Student: Which surface of the target does this nanobody cover? The target is a cytochrome c domain-containing protein from a Gammaproteobacteria bacterium.

Target sequence: MDGIFTAQQAARGAPLFTDLCQRCHSIQEFTGRTFDAIWAGVPAAALYVRIANTMPLDQPGSLSVSQVSNLMAHILNENGNPSGDLPLEGDLEFLMTITLARPNE

Starting nanobody: QVQLVQSGGGLVQAGGSLRLSCAASVRTFSIIFMGWYRQAPGKQRELVADISRRGVTIYADSGKGRFTISRDNAKNTVYLQMNRLKPEDTAVYYCHALAVYGEVSEAWGQGTQVTVSS

Predicted structure:
Amino acid sequence: MDGIFTAQQAARGAPLFTDLCQRCHSIQEFTGRTFDAIWAGVPAAALYVRIANTMPLDQPGSLSVSQVSNLMAHILNENGNPSGDLPLEGDLEFLMTITLARPNE
Amino acid sequence: QVQLVQSGGGLVQAGGSLRLSCAASVRTFSIIFMGWYRQAPGKQRELVADISRRGVTIYADSGKGRFTISRDNAKNTVYLQMNRLKPEDTAVYYCHALAVYGEVSEAWGQGTQVTVSS
Repeated sequence: MDGIFTAQQAARGAPLFTDLCQRCHSIQEFTGRTFDAIWAGVPAAALYVRIANTMPLDQPGSLSVSQVSNLMAHILNENGNPSGDLPLEGDLEFLMTITLARPNE
Repeated sequence: QVQLVQSGGGLVQAGGSLRLSCAASVRTFSIIFMGWYRQAPGKQRELVADISRRGVTIYADSGKGRFTISRDNAKNTVYLQMNRLKPEDTAVYYCHALAVYGEVSEAWGQGTQVTVSS
């Protein structure tokens, strides 16, 4: 299984995620069983758009492409998806071809 | 593109209840989230409640315990039951959807005024 984000992206995303949760949003949609209940079987592009358009709650849509990519990489990493050599980028056509997996399959 | 049509809202006395509805255009859309945001005069738009296609709900602290979001997937309609309303709940309420149909899209409803008088 090839990863769609690098370990470096996930590492950069971790402090961003912590900071944004302290300021605005419940993280429950991005953690554990709740993440799987919402996102399993959904194209990765939808998760990208969700992050891009809802974070941070006080200035939605203000994040750069690299910030959104790093946040998404962190979220995927925390939910057990493997990293790899291909960086996560804002290529929605590519992200539409990737289906977020159900980990209990 | 998804189009959202809202109904409900209006003027109510403090302690009262209102129910908001939002219907999405139907057919081949996979609607991942539907929910409600609100914007009071001079304030930023904020989340009120969200519900996923599988029924997972997310509530902002401001309405937790007083507001209930529900979804009728067959009709692509979401409802917000607002109980024990307070003057600070006065705002324009907007329905929002995140949908997939060949590509990802977002849609916003036209907005409905909720006014809570003391």

Tutor: A mostly helical patch, where the target's hydrophobic Ile38, Trp39, Ala46 and Val49 lie alongside its charged Glu29 and Arg50. Both chains are numbered sequentially, without an antibody scheme. All structures and outcomes here are computed predictions, not laboratory measurements.

Student: The first trial changes the binder's Glu103 to Arg in CDR3, where the glutamate only grazes target Met96. How does that affect the favourability of binding?

Tutor: It is predicted to go up, making this the current lead. Arg103 also just grazes target Met96, so the contacts don't explain the gain, though the charge reversal might act at longer range.

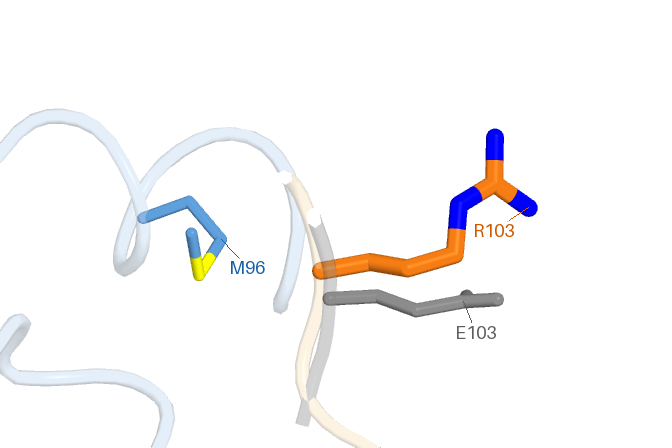
Glu103 to Arg near target Met96, with the old side chain gray, the new one orange and the target blue. These views use one predicted model apiece and draw its polar contacts as dashes; only those that persist from model to model count as bonds in the text.

Student: Next come Leu98 to Val and Arg103 to Val in CDR3. Leu98 rests on target Val49 and Arg50, and Arg103 skims target Met96. Will this variant bind worse?

Tutor: Yes, far worse in the prediction, with no reliable placement on the target. A shorter side chain at 98 may leave a gap, but the mutations aren't separated.

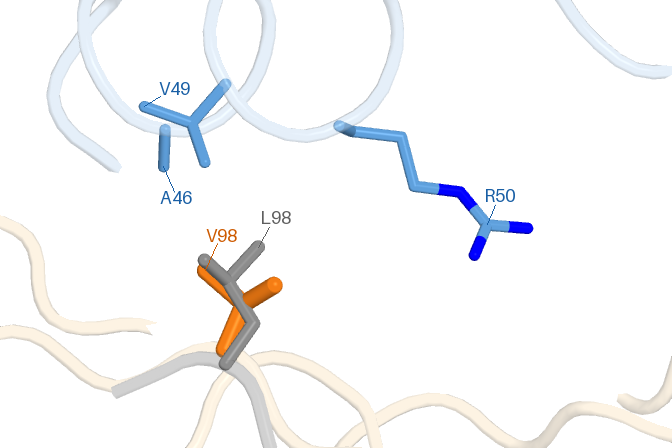
Leu98 to Val, with target Ala46, Val49 and Arg50.

Student: In CDR2, Ser52 lies against target Ile38. Does Ser52 to Asn make a weaker or stronger partner?

Tutor: Weaker, the prediction suggests. Asn52 still meets target Ile38, and binder Arg53 and Arg54 gain contacts, but Val56 leaves target Ile38 and Ile32 leaves target Val42. The larger side chain may push the loop out of position.

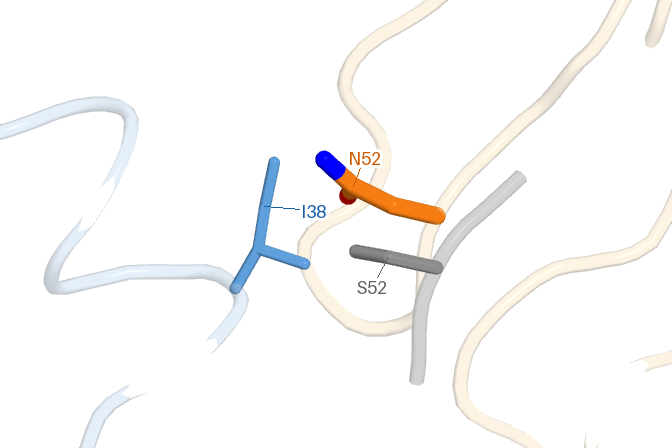
Ser52 to Asn, with target Ile38.

Student: Also in CDR2, Arg54 hydrogen-bonds to the backbone of target Ala37 and Ala40, and Ile58 touches target Glu29. What do Arg54 to Pro and Ile58 to Val do to favourability?

Tutor: It is essentially unaffected in the model, so neither is kept. Pro54 sits on target Ala37 and Ile38, and Val58 on target His25 and Ser26. New packing may offset the lost hydrogen bonds.

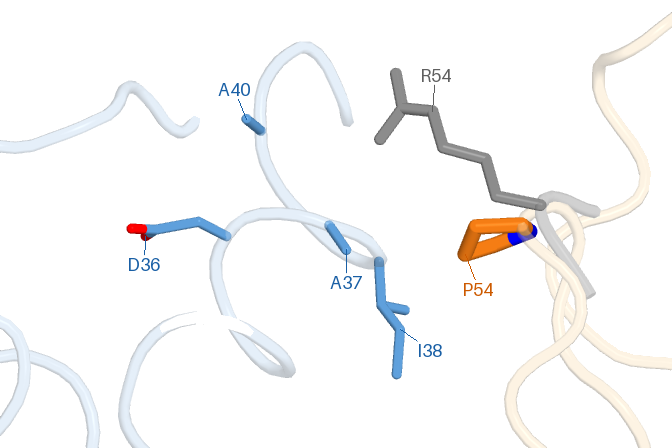
Arg54 to Pro, with target Asp36, Ala37, Ile38 and Ala40.

Student: Take Arg54 to Tyr with Leu98 to Val, changing that same hydrogen-bond donor and the leucine on target Val49 and Arg50. Does binding suffer?

Tutor: Yes, severely by prediction, and no trustworthy complex emerges. Both variants carrying Val98 fare this way, which casts suspicion on it, although it is never tried alone.

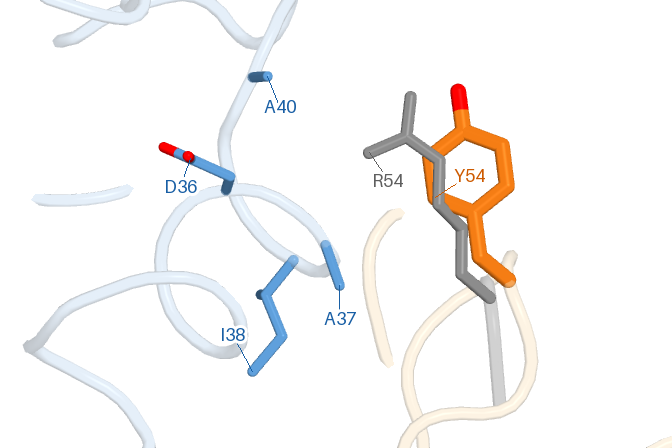
Arg54 to Tyr, with target Asp36, Ala37, Ile38 and Ala40.

Student: Phe33 in CDR1 contacts target Ile38, Trp39 and Arg50. Glu106 in CDR3 touches target Val49 and hydrogen-bonds to target Asn53. Is the partner weaker or stronger with Phe33 to Arg and Glu106 to Ser?

Tutor: Weaker, as modelled. Arg33 keeps those neighbours and forms a salt bridge with target Glu29, but puts positive charge beside target Arg50. Ser106 retains the hydrogen bond and loses target Val49. Repulsion, lost packing or both may outweigh the new bridge.

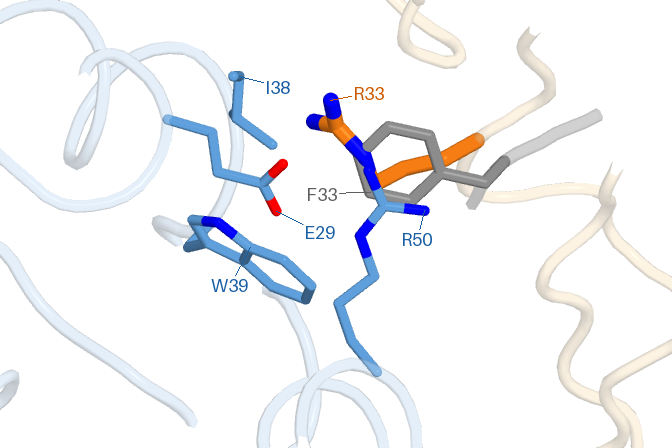
Phe33 to Arg, with target Glu29, Ile38, Trp39 and Arg50.

Student: Arg53 in CDR2 hydrogen-bonds to the backbone of target Ala40, while Arg103 brushes target Met96. How does favourability respond to Arg53 to Ile plus Arg103 to Thr?

Tutor: It is computed to go down. Ile53 has no lasting contact, and Thr103 still brushes target Met96. The cost could lie at either position, since each gives up a positive charge, so the missing hydrogen bond need not be the cause.

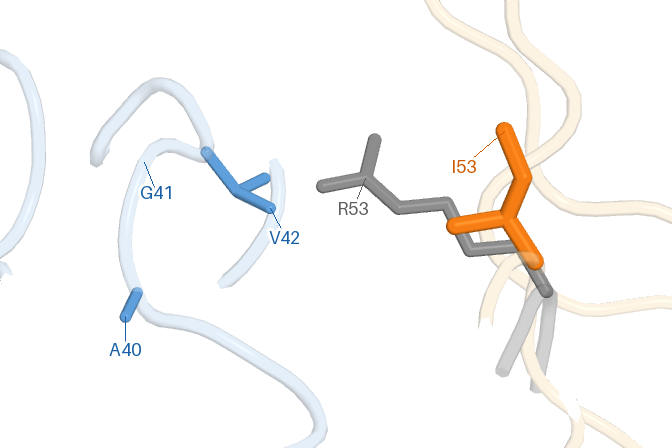
Arg53 to Ile, with target Ala40, Gly41 and Val42.

Student: Now Phe33 to Val and Ile58 to Asn, replacing the ring on target Ile38, Trp39 and Arg50 and the side chain on target Glu29. Will it bind worse?

Tutor: Yes, predicted binding is far worse. Val33 hardly reaches target Arg50, while Asn58 hydrogen-bonds to target Ser26. Losing the ring's broad packing is a likely cause, though Asn58 may contribute.

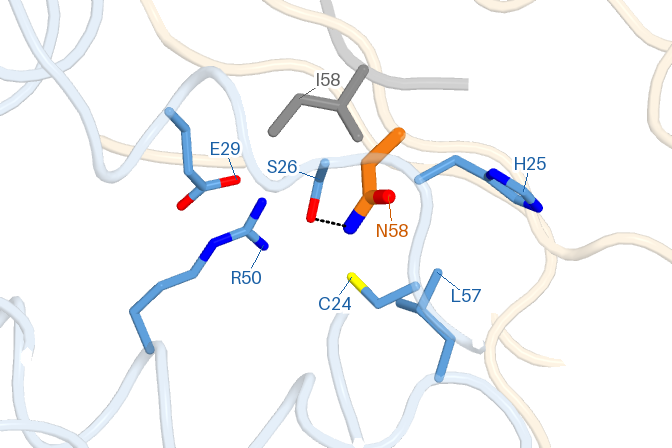
Ile58 to Asn, with target residues including His25, Ser26, Glu29 and Arg50.

Student: In CDR3, Leu98 rests on target Val49 and Arg50, and Ala99 has no consistent contact. Do Leu98 to Phe and Ala99 to Leu give a weaker or stronger partner?

Tutor: Stronger, it appears from the model, and both join Arg103 in the current lead. Phe98 keeps leucine's contacts and adds target Trp39 and Ala46, while Leu99 stays unengaged. Some packing elsewhere loosens, including Ser52 on target Ile38. The ring plausibly fills this hydrophobic patch better, but Leu99 could help indirectly.

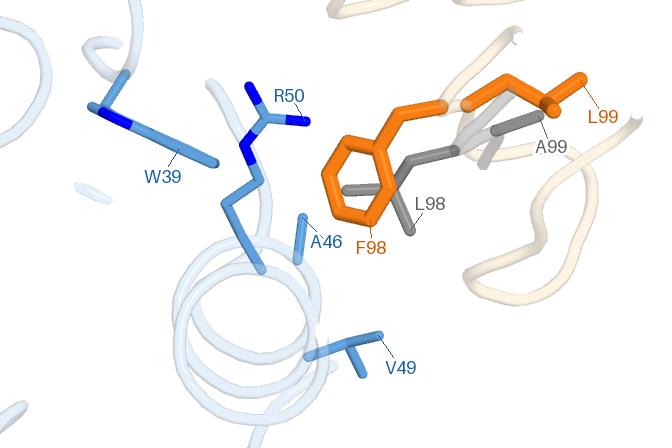
Leu98 to Phe and Ala99 to Leu, with target Trp39, Ala46, Val49 and Arg50.

Student: Ser30 in CDR1 has no regular partner on the target. How does Ser30 to Val affect favourability?

Tutor: It is predicted to stay about the same, so the current lead stands. Val30 finds no partner either, probably because it lies outside the interface.

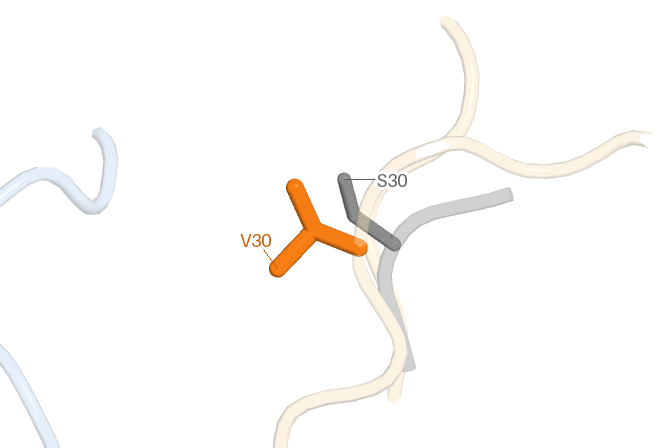
Ser30 to Val, with no target residue close enough to draw.

Student: Thr57 in CDR2 grazes target Gln28, and Val104 in CDR3 nestles against target Ala45, Ala46 and Val49. Is binding worse with Thr57 to Lys and Val104 to Tyr?

Tutor: Yes, far worse as computed, with no dependable binding position. Tyrosine may be too bulky for the spot valine occupies, though the lysine can't be cleared.

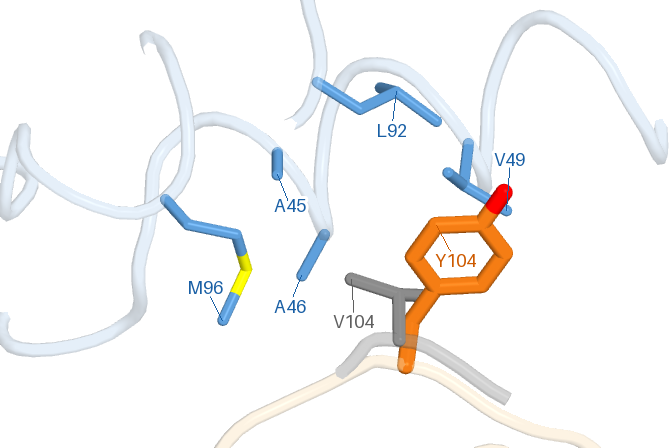
Val104 to Tyr, with target Ala45, Ala46, Val49, Leu92 and Met96.

Student: And Thr57 to Ile alone, at that light contact with target Gln28: weaker or stronger?

Tutor: Apparently neither, going by the prediction, and it isn't kept. Ile57 makes a backbone hydrogen bond to target Gln28, which seems to bring little net benefit.

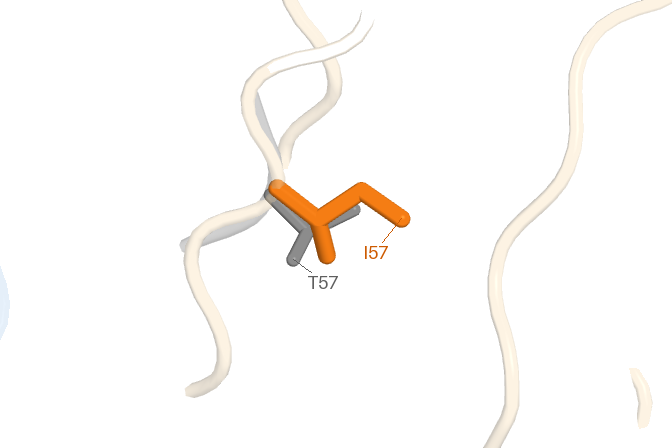
Thr57 to Ile, with no target residue near enough to be shown.

Student: Tyr59 in CDR2 only just reaches target His25. What does Tyr59 to Leu do to favourability?

Tutor: The model leaves it roughly unchanged, so Tyr59 stays. Leu59 makes no stable contact, suggesting that the original touch matters little.

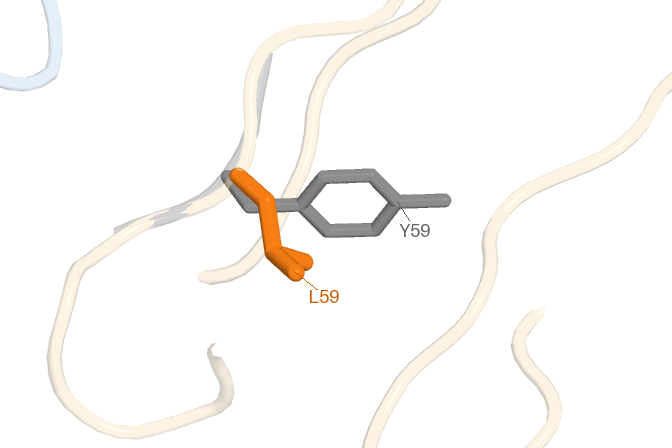
Tyr59 to Leu, with no target residue within drawing range.

Student: Back to Arg53 and its hydrogen bond to the backbone of target Ala40. Is Arg53 to Met going to bind worse?

Tutor: No, it is expected to bind about equally, and the current lead stays. Met53 has no persistent contact, but binder Arg54 picks up the bond to target Ala40 and may compensate.

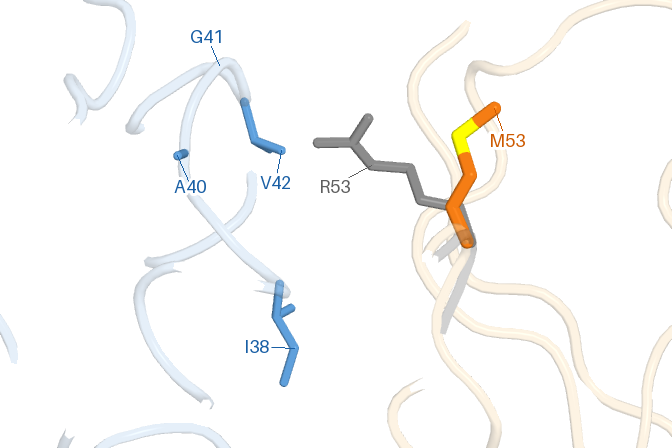
Arg53 to Met, with target Ile38, Ala40, Gly41 and Val42.

Student: Binder Asp50 in CDR2 forms a salt bridge with target Arg50, and Ser52 now only skims target Ile38. Weaker or stronger with Asp50 to Gly and Ser52 to Tyr?

Tutor: Much weaker, the prediction suggests, and the binder has no convincing placement. Glycine cannot form the salt bridge, and tyrosine may crowd target Ile38. Either could be responsible.

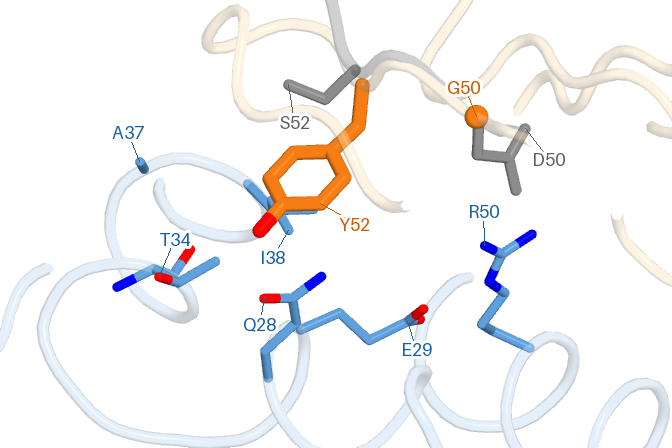
Ser52 to Tyr and Asp50 to Gly laid onto the earlier design's pose, with target residues including Glu29, Ile38 and Arg50.

Student: Next are Ser52 to Ala, at that faint contact with target Ile38, and Tyr101 to Gly, at a CDR3 position with no settled contact. How is favourability affected?

Tutor: It goes up in the model, and both enter the current lead. Ala52 packs against target Ile38, Gly101 grazes target Met96, and Arg53 gains packing on target Ile38 and Val42. Target Trp39 regains binder Phe33 but loses Ile32 and Phe98. A methyl group may suit the isoleucine better than a hydroxyl does, or glycine may relax CDR3.

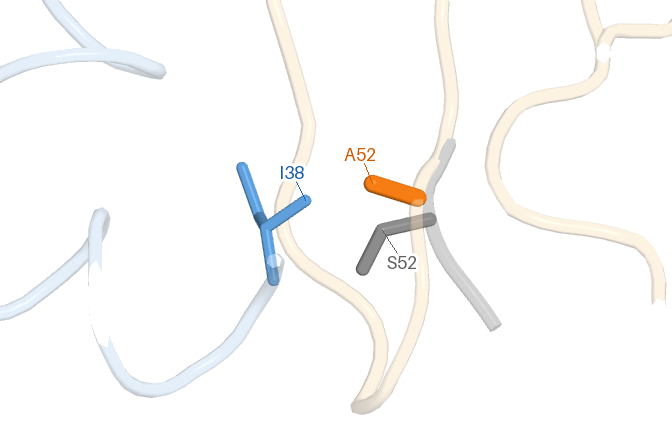
Ser52 to Ala, with target Ile38.

Student: Phe33 now spans target Glu29, Ile38, Trp39 and Arg50, while Gly102 in CDR3 brushes target Met96. Will Phe33 to Leu with Gly102 to Arg bind worse?

Tutor: Yes, worse by prediction. Leu33 holds only target Ile38, Arg102 merely brushes target Met96, and binder Asp50 ends up near the like-charged target Glu29. Leucine probably can't match the ring's coverage, though Arg102 may share the blame.

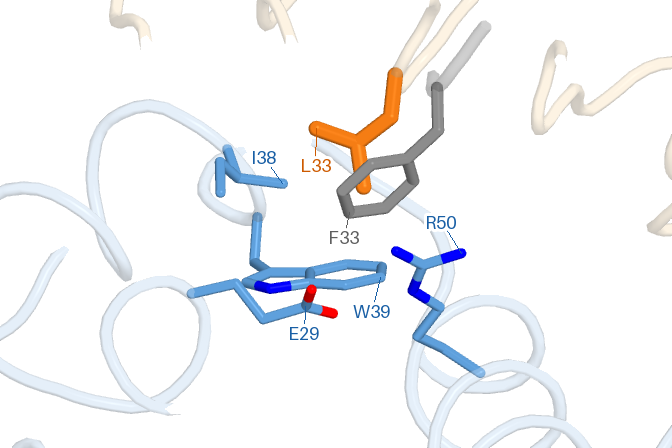
Phe33 to Leu, with target Glu29, Ile38, Trp39 and Arg50.

Student: Arg53 now bonds to the backbone of target Ile38 and Ala40 and lies against target Ile38 and Val42. Phe98 covers target Ala46, Val49 and Arg50. Do Arg53 to Ser and Phe98 to Leu make a weaker or stronger partner?

Tutor: Weaker, as modelled. Ser53 loses hold of the target, and Leu98 misses target Ala46. Binder Arg54 again takes over the bond to target Ala40, so reduced packing at either position seems the likelier cost.

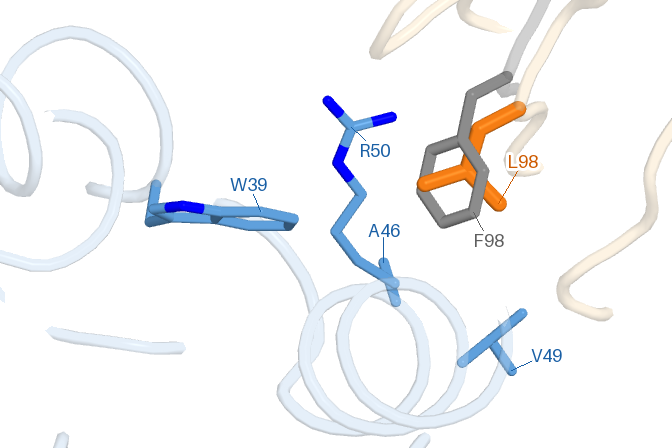
Phe98 to Leu, with target Trp39, Ala46, Val49 and Arg50.

Student: Which design is best overall?

Tutor: The one carrying Ser52 to Ala, Leu98 to Phe, Ala99 to Leu, Tyr101 to Gly and Glu103 to Arg. It is predicted to bind far better than the start, with a confidently modelled interface.

Final sequence: QVQLVQSGGGLVQAGGSLRLSCAASVRTFSIIFMGWYRQAPGKQRELVADIARRGVTIYADSGKGRFTISRDNAKNTVYLQMNRLKPEDTAVYYCHAFLVGGRVSEAWGQGTQVTVSS

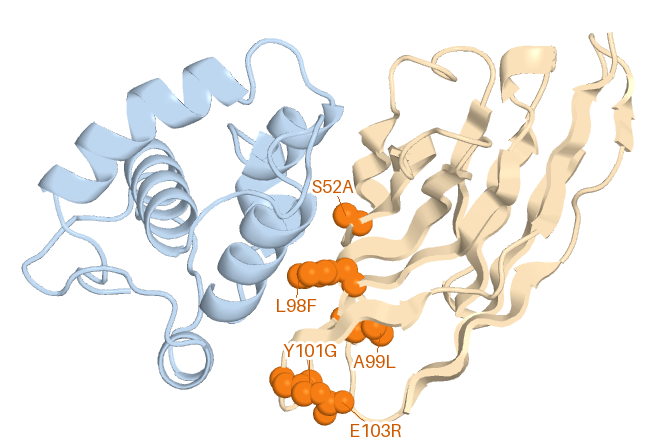
The final complex, with the target pale blue, the binder pale orange and side chains that differ from the start as orange spheres.

Student: So what does this target want from a binder?

Tutor: The predictions favour two aromatic rings against target Arg50: Phe33, which also covers target Ile38 and Trp39, and Phe98, which reaches target Ala46 and Val49. Around them, they favour acidic Asp50 paired with that arginine, small Ala52 against target Ile38, and compact, hydrophobic Val104 on target Ala45, Ala46 and Val49. Arg53 and Glu106 supply hydrogen bonds, though methionine is tolerated at 53. Arginine is preferred to glutamate at 103, while the single mutations at binder positions 30, 57 and 59 make little difference.

The predictions argue against shrinking binder positions 33 or 98, enlarging 52 or 104, removing the salt bridge, or placing positive charge beside target Arg50. Most of those lessons come from paired mutations, so each residue's share remains an inference.